How does an antibody grip a patch made mostly of loops? The site on UPF0235 protein EKK62_07120, from Actinomycetota, is rich in proline and glycine, so a binder has few large side chains to hold. It must work with small nonpolar surfaces, exposed backbone and an occasional charge.

Target sequence: MSLTLAVHVRPGGRRDAIDGTFDGALAVRVSAPPVDGRANEAVRRLLADAFGVARSAVTIVGGHGARRKRVEIDGDEAGLRARLAELADPAG

Starting nanobody: QVQLQESGGGLVQPGGSLRLSCIASGRISSIYYVGWFRQVPGKERTFVSGIGLDDGITYYVNSVKGRFTISRDRAKNTVYLQMNSLKPEDTAVYYCAANDDETDKRYWGQGTQVTVSS

The two are predicted to dock like this:
Amino acid sequence: MSLTLAVHVRPGGRRDAIDGTFDGALAVRVSAPPVDGRANEAVRRLLADAFGVARSAVTIVGGHGARRKRVEIDGDEAGLRARLAELADPAG
Amino acid sequence: QVQLQESGGGLVQPGGSLRLSCIASGRISSIYYVGWFRQVPGKERTFVSGIGLDDGITYYVNSVKGRFTISRDRAKNTVYLQMNSLKPEDTAVYYCAANDDETDKRYWGQGTQVTVSS
Repeated sequence: MSLTLAVHVRPGGRRDAIDGTFDGALAVRVSAPPVDGRANEAVRRLLADAFGVARSAVTIVGGHGARRKRVEIDGDEAGLRARLAELADPAG
Repeated sequence: QVQLQESGGGLVQPGGSLRLSCIASGRISSIYYVGWFRQVPGKERTFVSGIGLDDGITYYVNSVKGRFTISRDRAKNTVYLQMNSLKPEDTAVYYCAANDDETDKRYWGQGTQVTVSS
């Protein structure tokens, strides 16, 4: 059981954060440079915290070197999808 | 598809300066980030500095902050690393690398030797 989602990674300001959507992807800000997997690990940590799952449940399955990444999150798909909808529309 | 060429390395005394250049050619429209790395024989490459090509945001490893400055010239597809106040521990082969959104790959230059010795 898993959710697959697109994320778009931007440079972060003061802290790592999820910041709505961009071009159909969940927009995430990370301060780590895109070097030696640092940005990817920051993305995994941020998503794990935001979805309430273990970091090991979050896998980047595509776009390791690109700003647009494909991510797979293991768990109850219906619950994860509901959480995604909340994160994508924080005003709401 | 992306080719990177470094230049500007050489032999310099401690306290001296060098400017490295990294010129990109080929299919470069989707390159979004350029970094400089350095490698001492027998050790892994380590990050030195980088710059986002869209946003201009710069990054530095702590050991070079205040001494090295990364910049870009969009018109020449060139990224520079100005290295001031050079120390013997800066001696290494310096590589530039470019991250590509479209191919999901990092491309590397051939390297340029920087030697800081009295």

Residues are numbered sequentially along each chain, not by an antibody convention. All structures and binding changes here are computed predictions, unconfirmed by measurement. Each mutant is built on, and compared with, the best design so far, called the incumbent.

## Leucine at 32

What does Y32L, in the binder's CDR1, do?

Result: Predicted affinity decreases sharply. Tyr32 hydrogen-bonds to the backbone of target Gly65 and rests against Ala66 and Arg67. Leucine has neither the ring nor the hydroxyl, and the mutant cannot be placed reliably on the target.

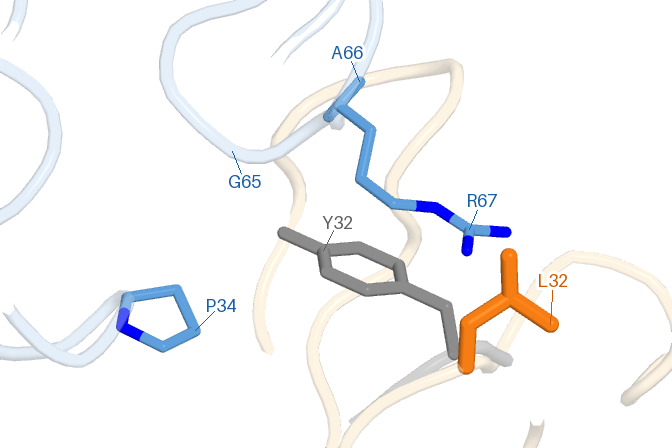
Y32L overlaid on the incumbent's pose, with the old side chain gray, the new one orange, and target Pro34, Gly65, Ala66 and Arg67 blue. The close-ups each come from a single predicted structure, whose polar contacts are dashed; the text counts only contacts that most of the models share.

## Threonine at 28, glutamate at 55

How do I28T in CDR1 and D55E in CDR2 fare together?

Result: The modelled interface improves, and this mutant becomes the incumbent. Position 28 makes no lasting target contact before or after. Asp55 only grazes target Pro11, whereas glutamate, one methylene longer, settles against its ring. The added reach may help, but neither substitution is tested alone.

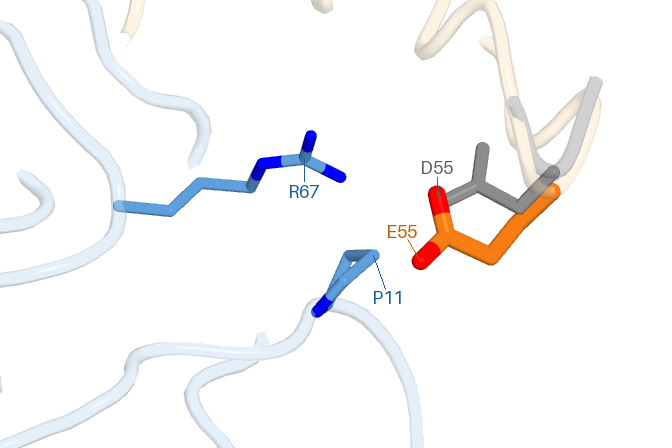
D55E beside target Pro11 and Arg67.

## Leucine at 99

Does N99L in CDR3 make a difference?

Result: Predicted affinity is about the same, and the incumbent stays. Asn99 hydrogen-bonds to the backbone of target Pro34, while leucine makes nonpolar contact with that proline. One interaction may compensate for the other.

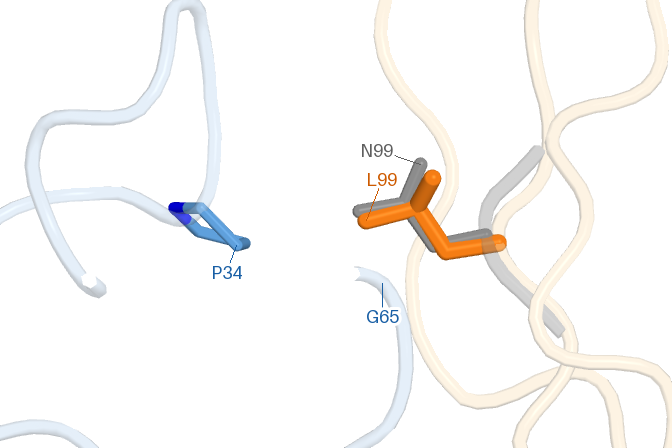
N99L near target Pro34 and Gly65.

## Isoleucine at 32

How does Y32I, a beta-branched substitution in CDR1, compare?

Result: It is predicted to weaken binding greatly, and no dependable binding mode emerges. Like leucine, isoleucine lacks tyrosine's flat face and its hydrogen bond to target Gly65, suggesting that hydrophobicity alone is insufficient here.

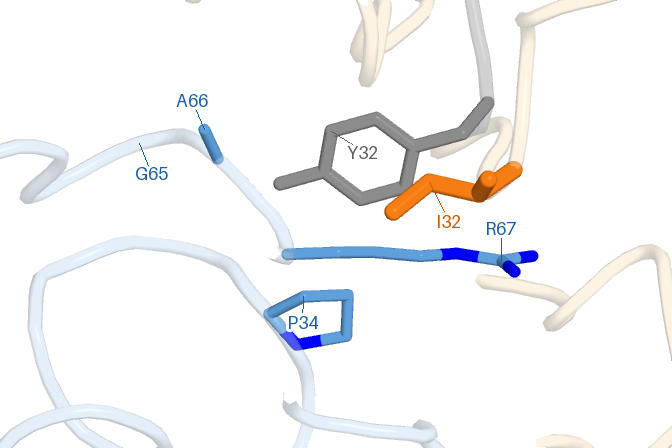
Y32I with target Pro34, Gly65, Ala66 and Arg67.

## Serine at 54

What follows from D54S in CDR2?

Result: The modelled interface deteriorates severely, leaving the binder's placement uncertain. Asp54 forms a salt bridge with target Arg67. Serine is polar but neutral, so the missing charge is a likely cause.

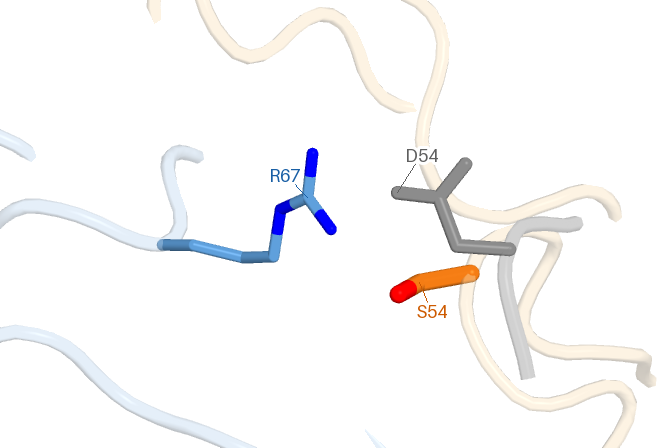
D54S superimposed on the incumbent's pose, beside target Arg67.

## Aspartate at 102

What if E102D shortens an acidic side chain in CDR3?

Result: Predicted binding is essentially unchanged, and the substitution is not kept. Neither acid touches the target consistently and the charge is preserved, so there is probably little to gain or lose.

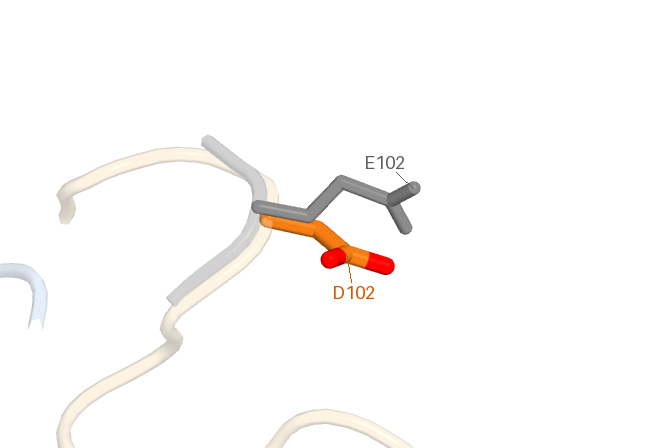
E102D, with no target residue near enough to draw.

## Serine at 55, lysine at 106

What happens when E55S in CDR2 accompanies R106K in CDR3?

Result: Predicted affinity holds roughly level, so the incumbent remains. Serine gives up most of Glu55's contact with target Pro11. Lysine only brushes target Pro34, whose backbone accepts a hydrogen bond from Arg106. These losses do not explain the even outcome, and they caution against crediting the earlier gain to Glu55 alone.

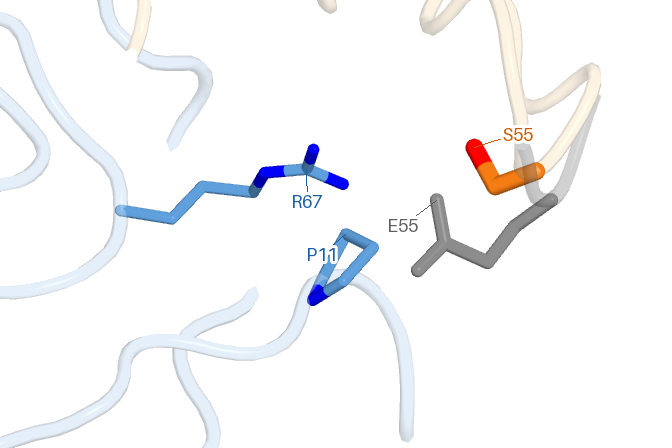
E55S next to target Pro11 and Arg67.

## Proline at 32

How does the design respond to Y32P in CDR1?

Result: Predicted affinity falls steeply, with no trustworthy model of the complex. Proline cannot match tyrosine's reach toward target Gly65, Ala66 and Arg67, and its constrained backbone may also reshape CDR1.

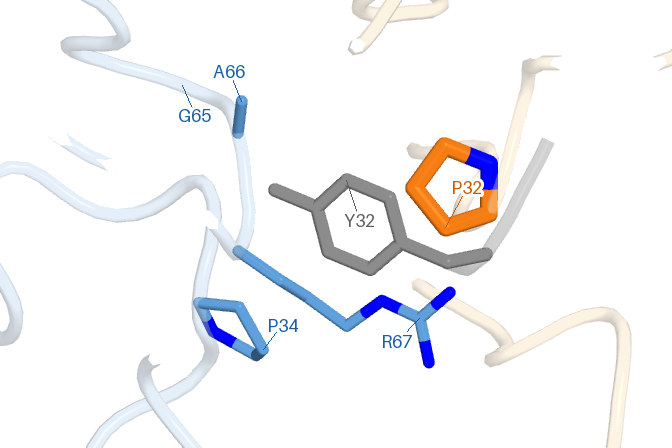
Y32P alongside target Pro34, Gly65, Ala66 and Arg67.

## Phenylalanine at 32

What about Y32F, which removes only the hydroxyl?

Result: The modelled interface deteriorates, though less than with the aliphatic replacements. Phe32 still lies against target Ala66 and Arg67 but loses both the hydrogen bond and the packing at Gly65. The ring appears to keep the binder seated, with the hydroxyl adding a further hold.

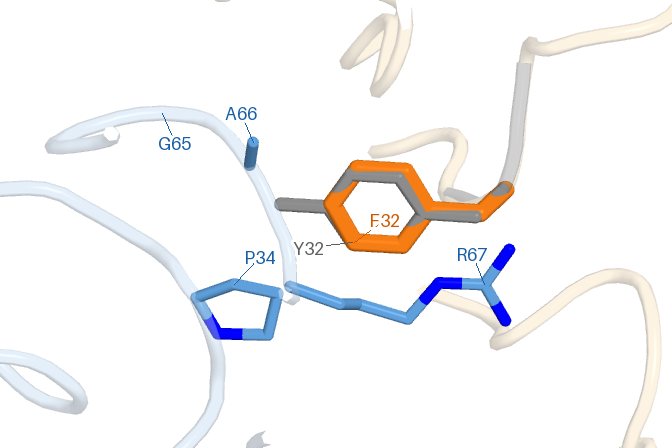
Y32F facing target Pro34, Gly65, Ala66 and Arg67.

## Alanine at 59

What is the effect of Y59A in CDR2?

Result: A large decrease in affinity is predicted. Tyr59 lies against target Pro33, a typical aromatic pairing with proline, and alanine makes no stable contact.

Other contacts rearrange. Binder Phe47 meets Pro33, and binder Glu55 leaves Pro11 for salt bridges with target Arg10 and Arg29. Binder Tyr32 and Tyr33 lose touch with target Ala66 and Val35, respectively. The new contacts apparently cannot repay these losses.

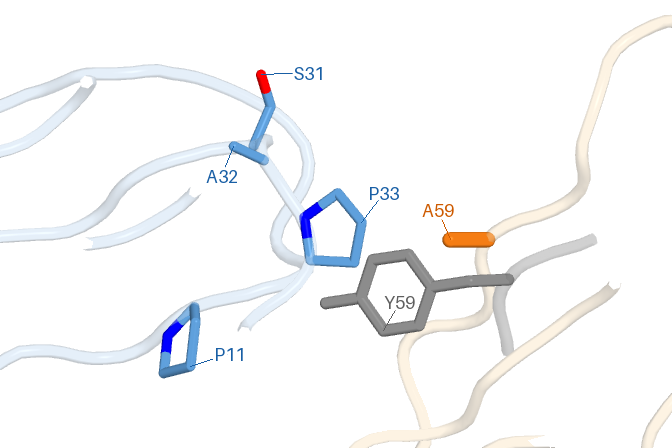
Y59A near target Pro11, Ser31, Ala32 and Pro33.

## Leucine at 33, valine at 100

How do Y33L in CDR1 and D100V in CDR3 combine?

Result: The pair is predicted to weaken binding substantially, and the bound arrangement becomes uncertain. In the incumbent, Tyr33 covers target Pro34 and Val35, while Asp100 hardly reaches target Gly65. Losing the ring could matter, but so could changing CDR3's charge and shape.

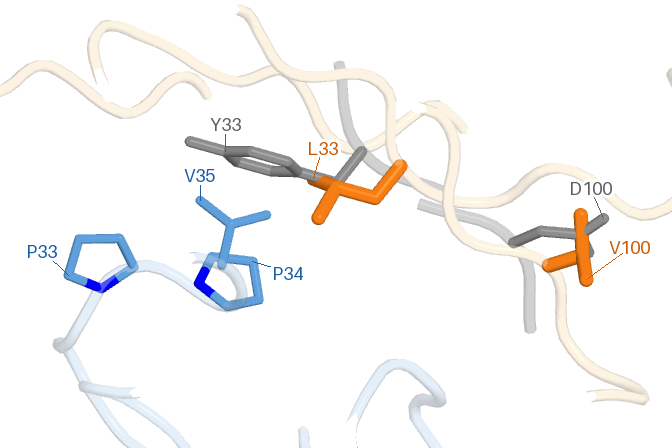
Y33L and D100V with target Pro33, Pro34 and Val35.

## Tryptophan at 54

What does a large aromatic, D54W, bring to CDR2?

Result: Predicted affinity drops far below the incumbent's, and the mutant finds no convincing fit. Tryptophan cannot form Asp54's salt bridge to target Arg67. Small and large neutral replacements both fare badly, which points to charge as the shared loss.

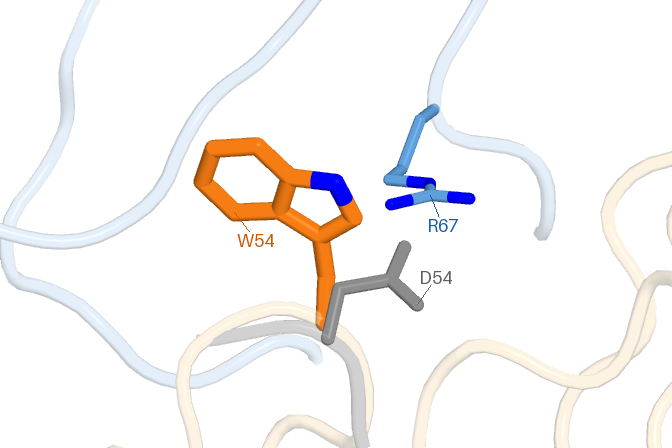
D54W overlaid on the incumbent's pose, with target Arg67.

## Glutamine at 104

How does trading an acid for an amide, D104Q in CDR3, turn out?

Result: The modelled interface deteriorates greatly, with no reliable placement. Asp104 hydrogen-bonds to the backbone of target Gly63, His64, Gly65 and Ala66. A compact carboxylate suits a loop lined with backbone NH groups, and the longer, neutral glutamine probably matches neither its geometry nor its polarity.

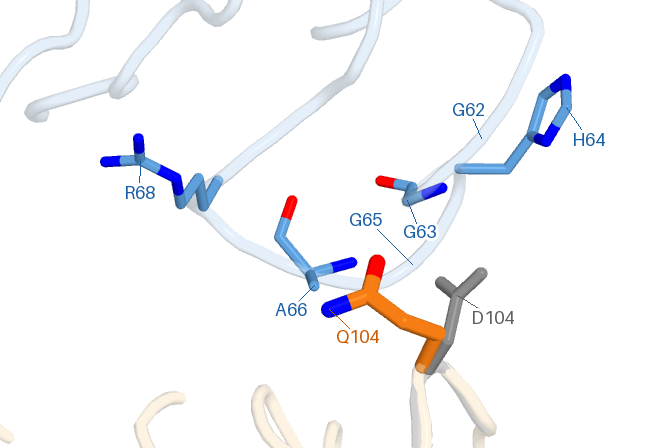
D104Q laid over the incumbent's pose, with target Gly62 through Ala66 and Arg68.

## Arginine at 59

What happens when Y59R puts a positive charge in CDR2?

Result: Binding is predicted to weaken sharply, and the complex cannot be modelled with confidence. Arginine is large, but flexible and charged. As with alanine, the likely problem is the absence of an aromatic face against target Pro33.

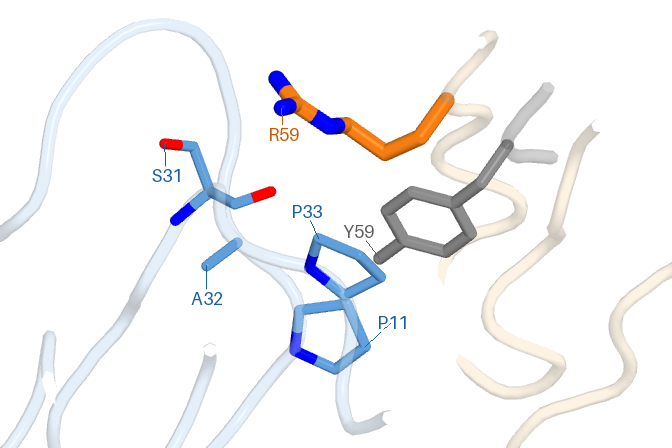
Y59R beside target Pro11, Ser31, Ala32 and Pro33.

## Phenylalanine at 33

What does removing a hydroxyl with Y33F do in CDR1?

Result: Predicted affinity increases greatly, making this mutant the incumbent. Phe33 retains the contacts with target Pro34 and Val35, and neighboring binder Tyr32 now reaches Pro34 too. Unlike Tyr32, Tyr33 shows no hydrogen bond to the target. Removing its hydroxyl may spare the cost of burying a polar group and let both rings settle closer.

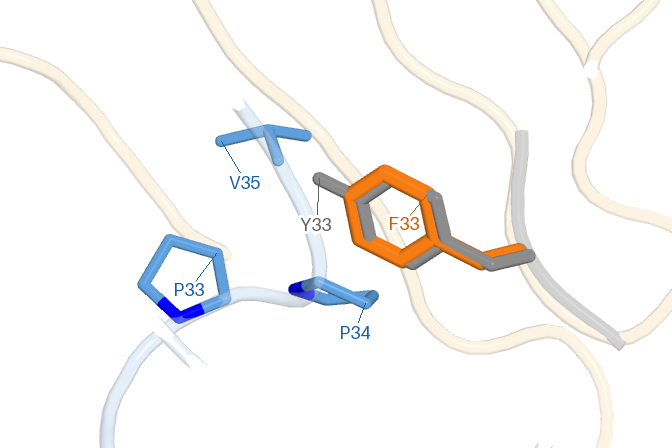
Y33F with target Pro33, Pro34 and Val35.

## Tryptophan at 99, phenylalanine at 106

How does CDR3 fare with two aromatic substitutions, N99W and R106F?

Result: The modelled interface deteriorates badly. Both original side chains hydrogen-bond to the backbone of target Pro34. In place of those bonds, Trp99 leans on target Pro11 and Pro34, and Phe106 on Pro34 and Val35.

The binder also shifts. Its Phe33 gains target Pro33, while its Tyr32 moves to target Gly13 and Arg14, losing Pro34, Arg67 and the Gly65 hydrogen bond. The combined bulk may displace a better arrangement, though neither substitution can be singled out.

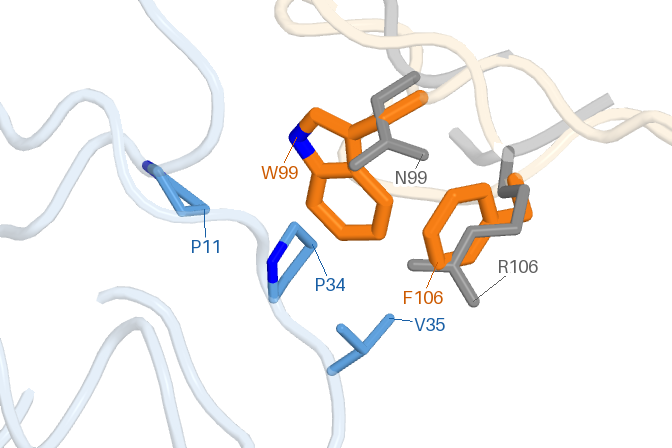
N99W and R106F near target Pro11, Pro34 and Val35, with the old binder overlaid on the new pose.

## Serine at 32, leucine at 33

What comes of pairing Y32S and F33L in CDR1?

Result: Predicted affinity decreases markedly, and no credible complex emerges. The mutant removes both rings that meet target Pro34, along with the hydroxyl that bonds to Gly65. This fits the earlier CDR1 results without separating the two effects.

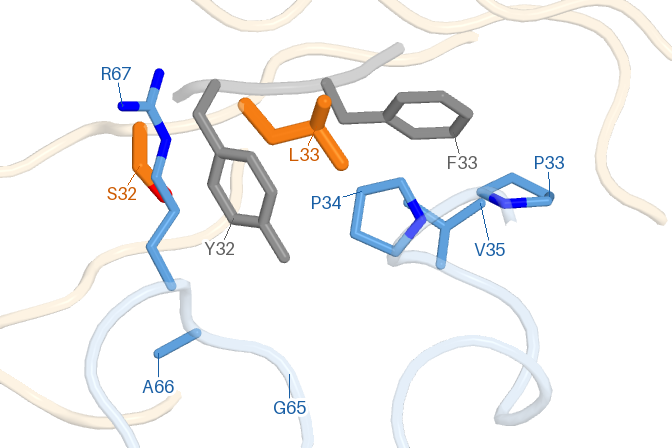
Y32S and F33L with target Pro33 through Val35 and Gly65 through Arg67.

## What this target wants

The best design carries I28T, Y33F and D55E. Its predicted binding is far better than the starting nanobody's, and its interface is modelled with confidence.

Final sequence: QVQLQESGGGLVQPGGSLRLSCIASGRTSSIYFVGWFRQVPGKERTFVSGIGLDEGITYYVNSVKGRFTISRDRAKNTVYLQMNSLKPEDTAVYYCAANDDETDKRYWGQGTQVTVSS

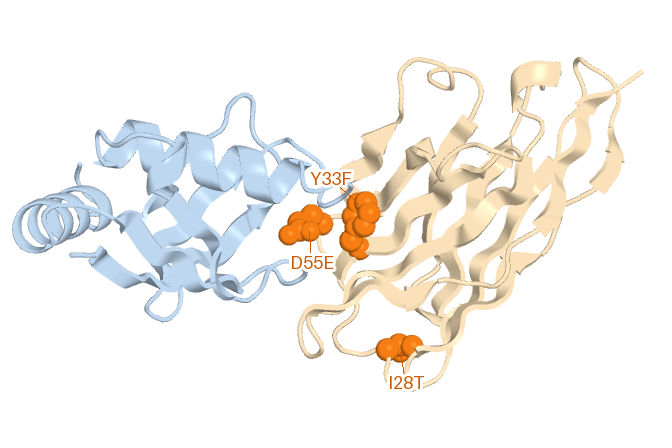
The final complex, with the target pale blue, the binder pale orange and the side chains changed by I28T, Y33F and D55E as orange spheres.

Against the target's Pro33 to Val35 stretch, the predictions favor aromatic faces: tyrosine at binder position 59 and phenylalanine at 33. Framework Phe37 and Phe47 also meet Val35, and binder Ile57 joins Glu55 at target Pro11, although positions 37, 47 and 57 are untested.

Along the target's Gly63 to Arg67 loop, they favor precise polar partners. Binder Tyr32 supplies both a ring and a hydroxyl, Asp104 offers a short acid to the backbone, and Asp54 pairs with Arg67, as does the untested Asp101.

Binder positions 55, 99, 102 and 106 tolerate some modest changes. The predictions argue against neutralizing Asp54 or Asp104, removing the interface's aromatic rings, or putting bulky rings at 99 and 106 together. Each hydroxyl deserves its own judgment: the models favor keeping it at 32, where it bonds to the target, and dropping it at 33, where the ring meets nonpolar surface.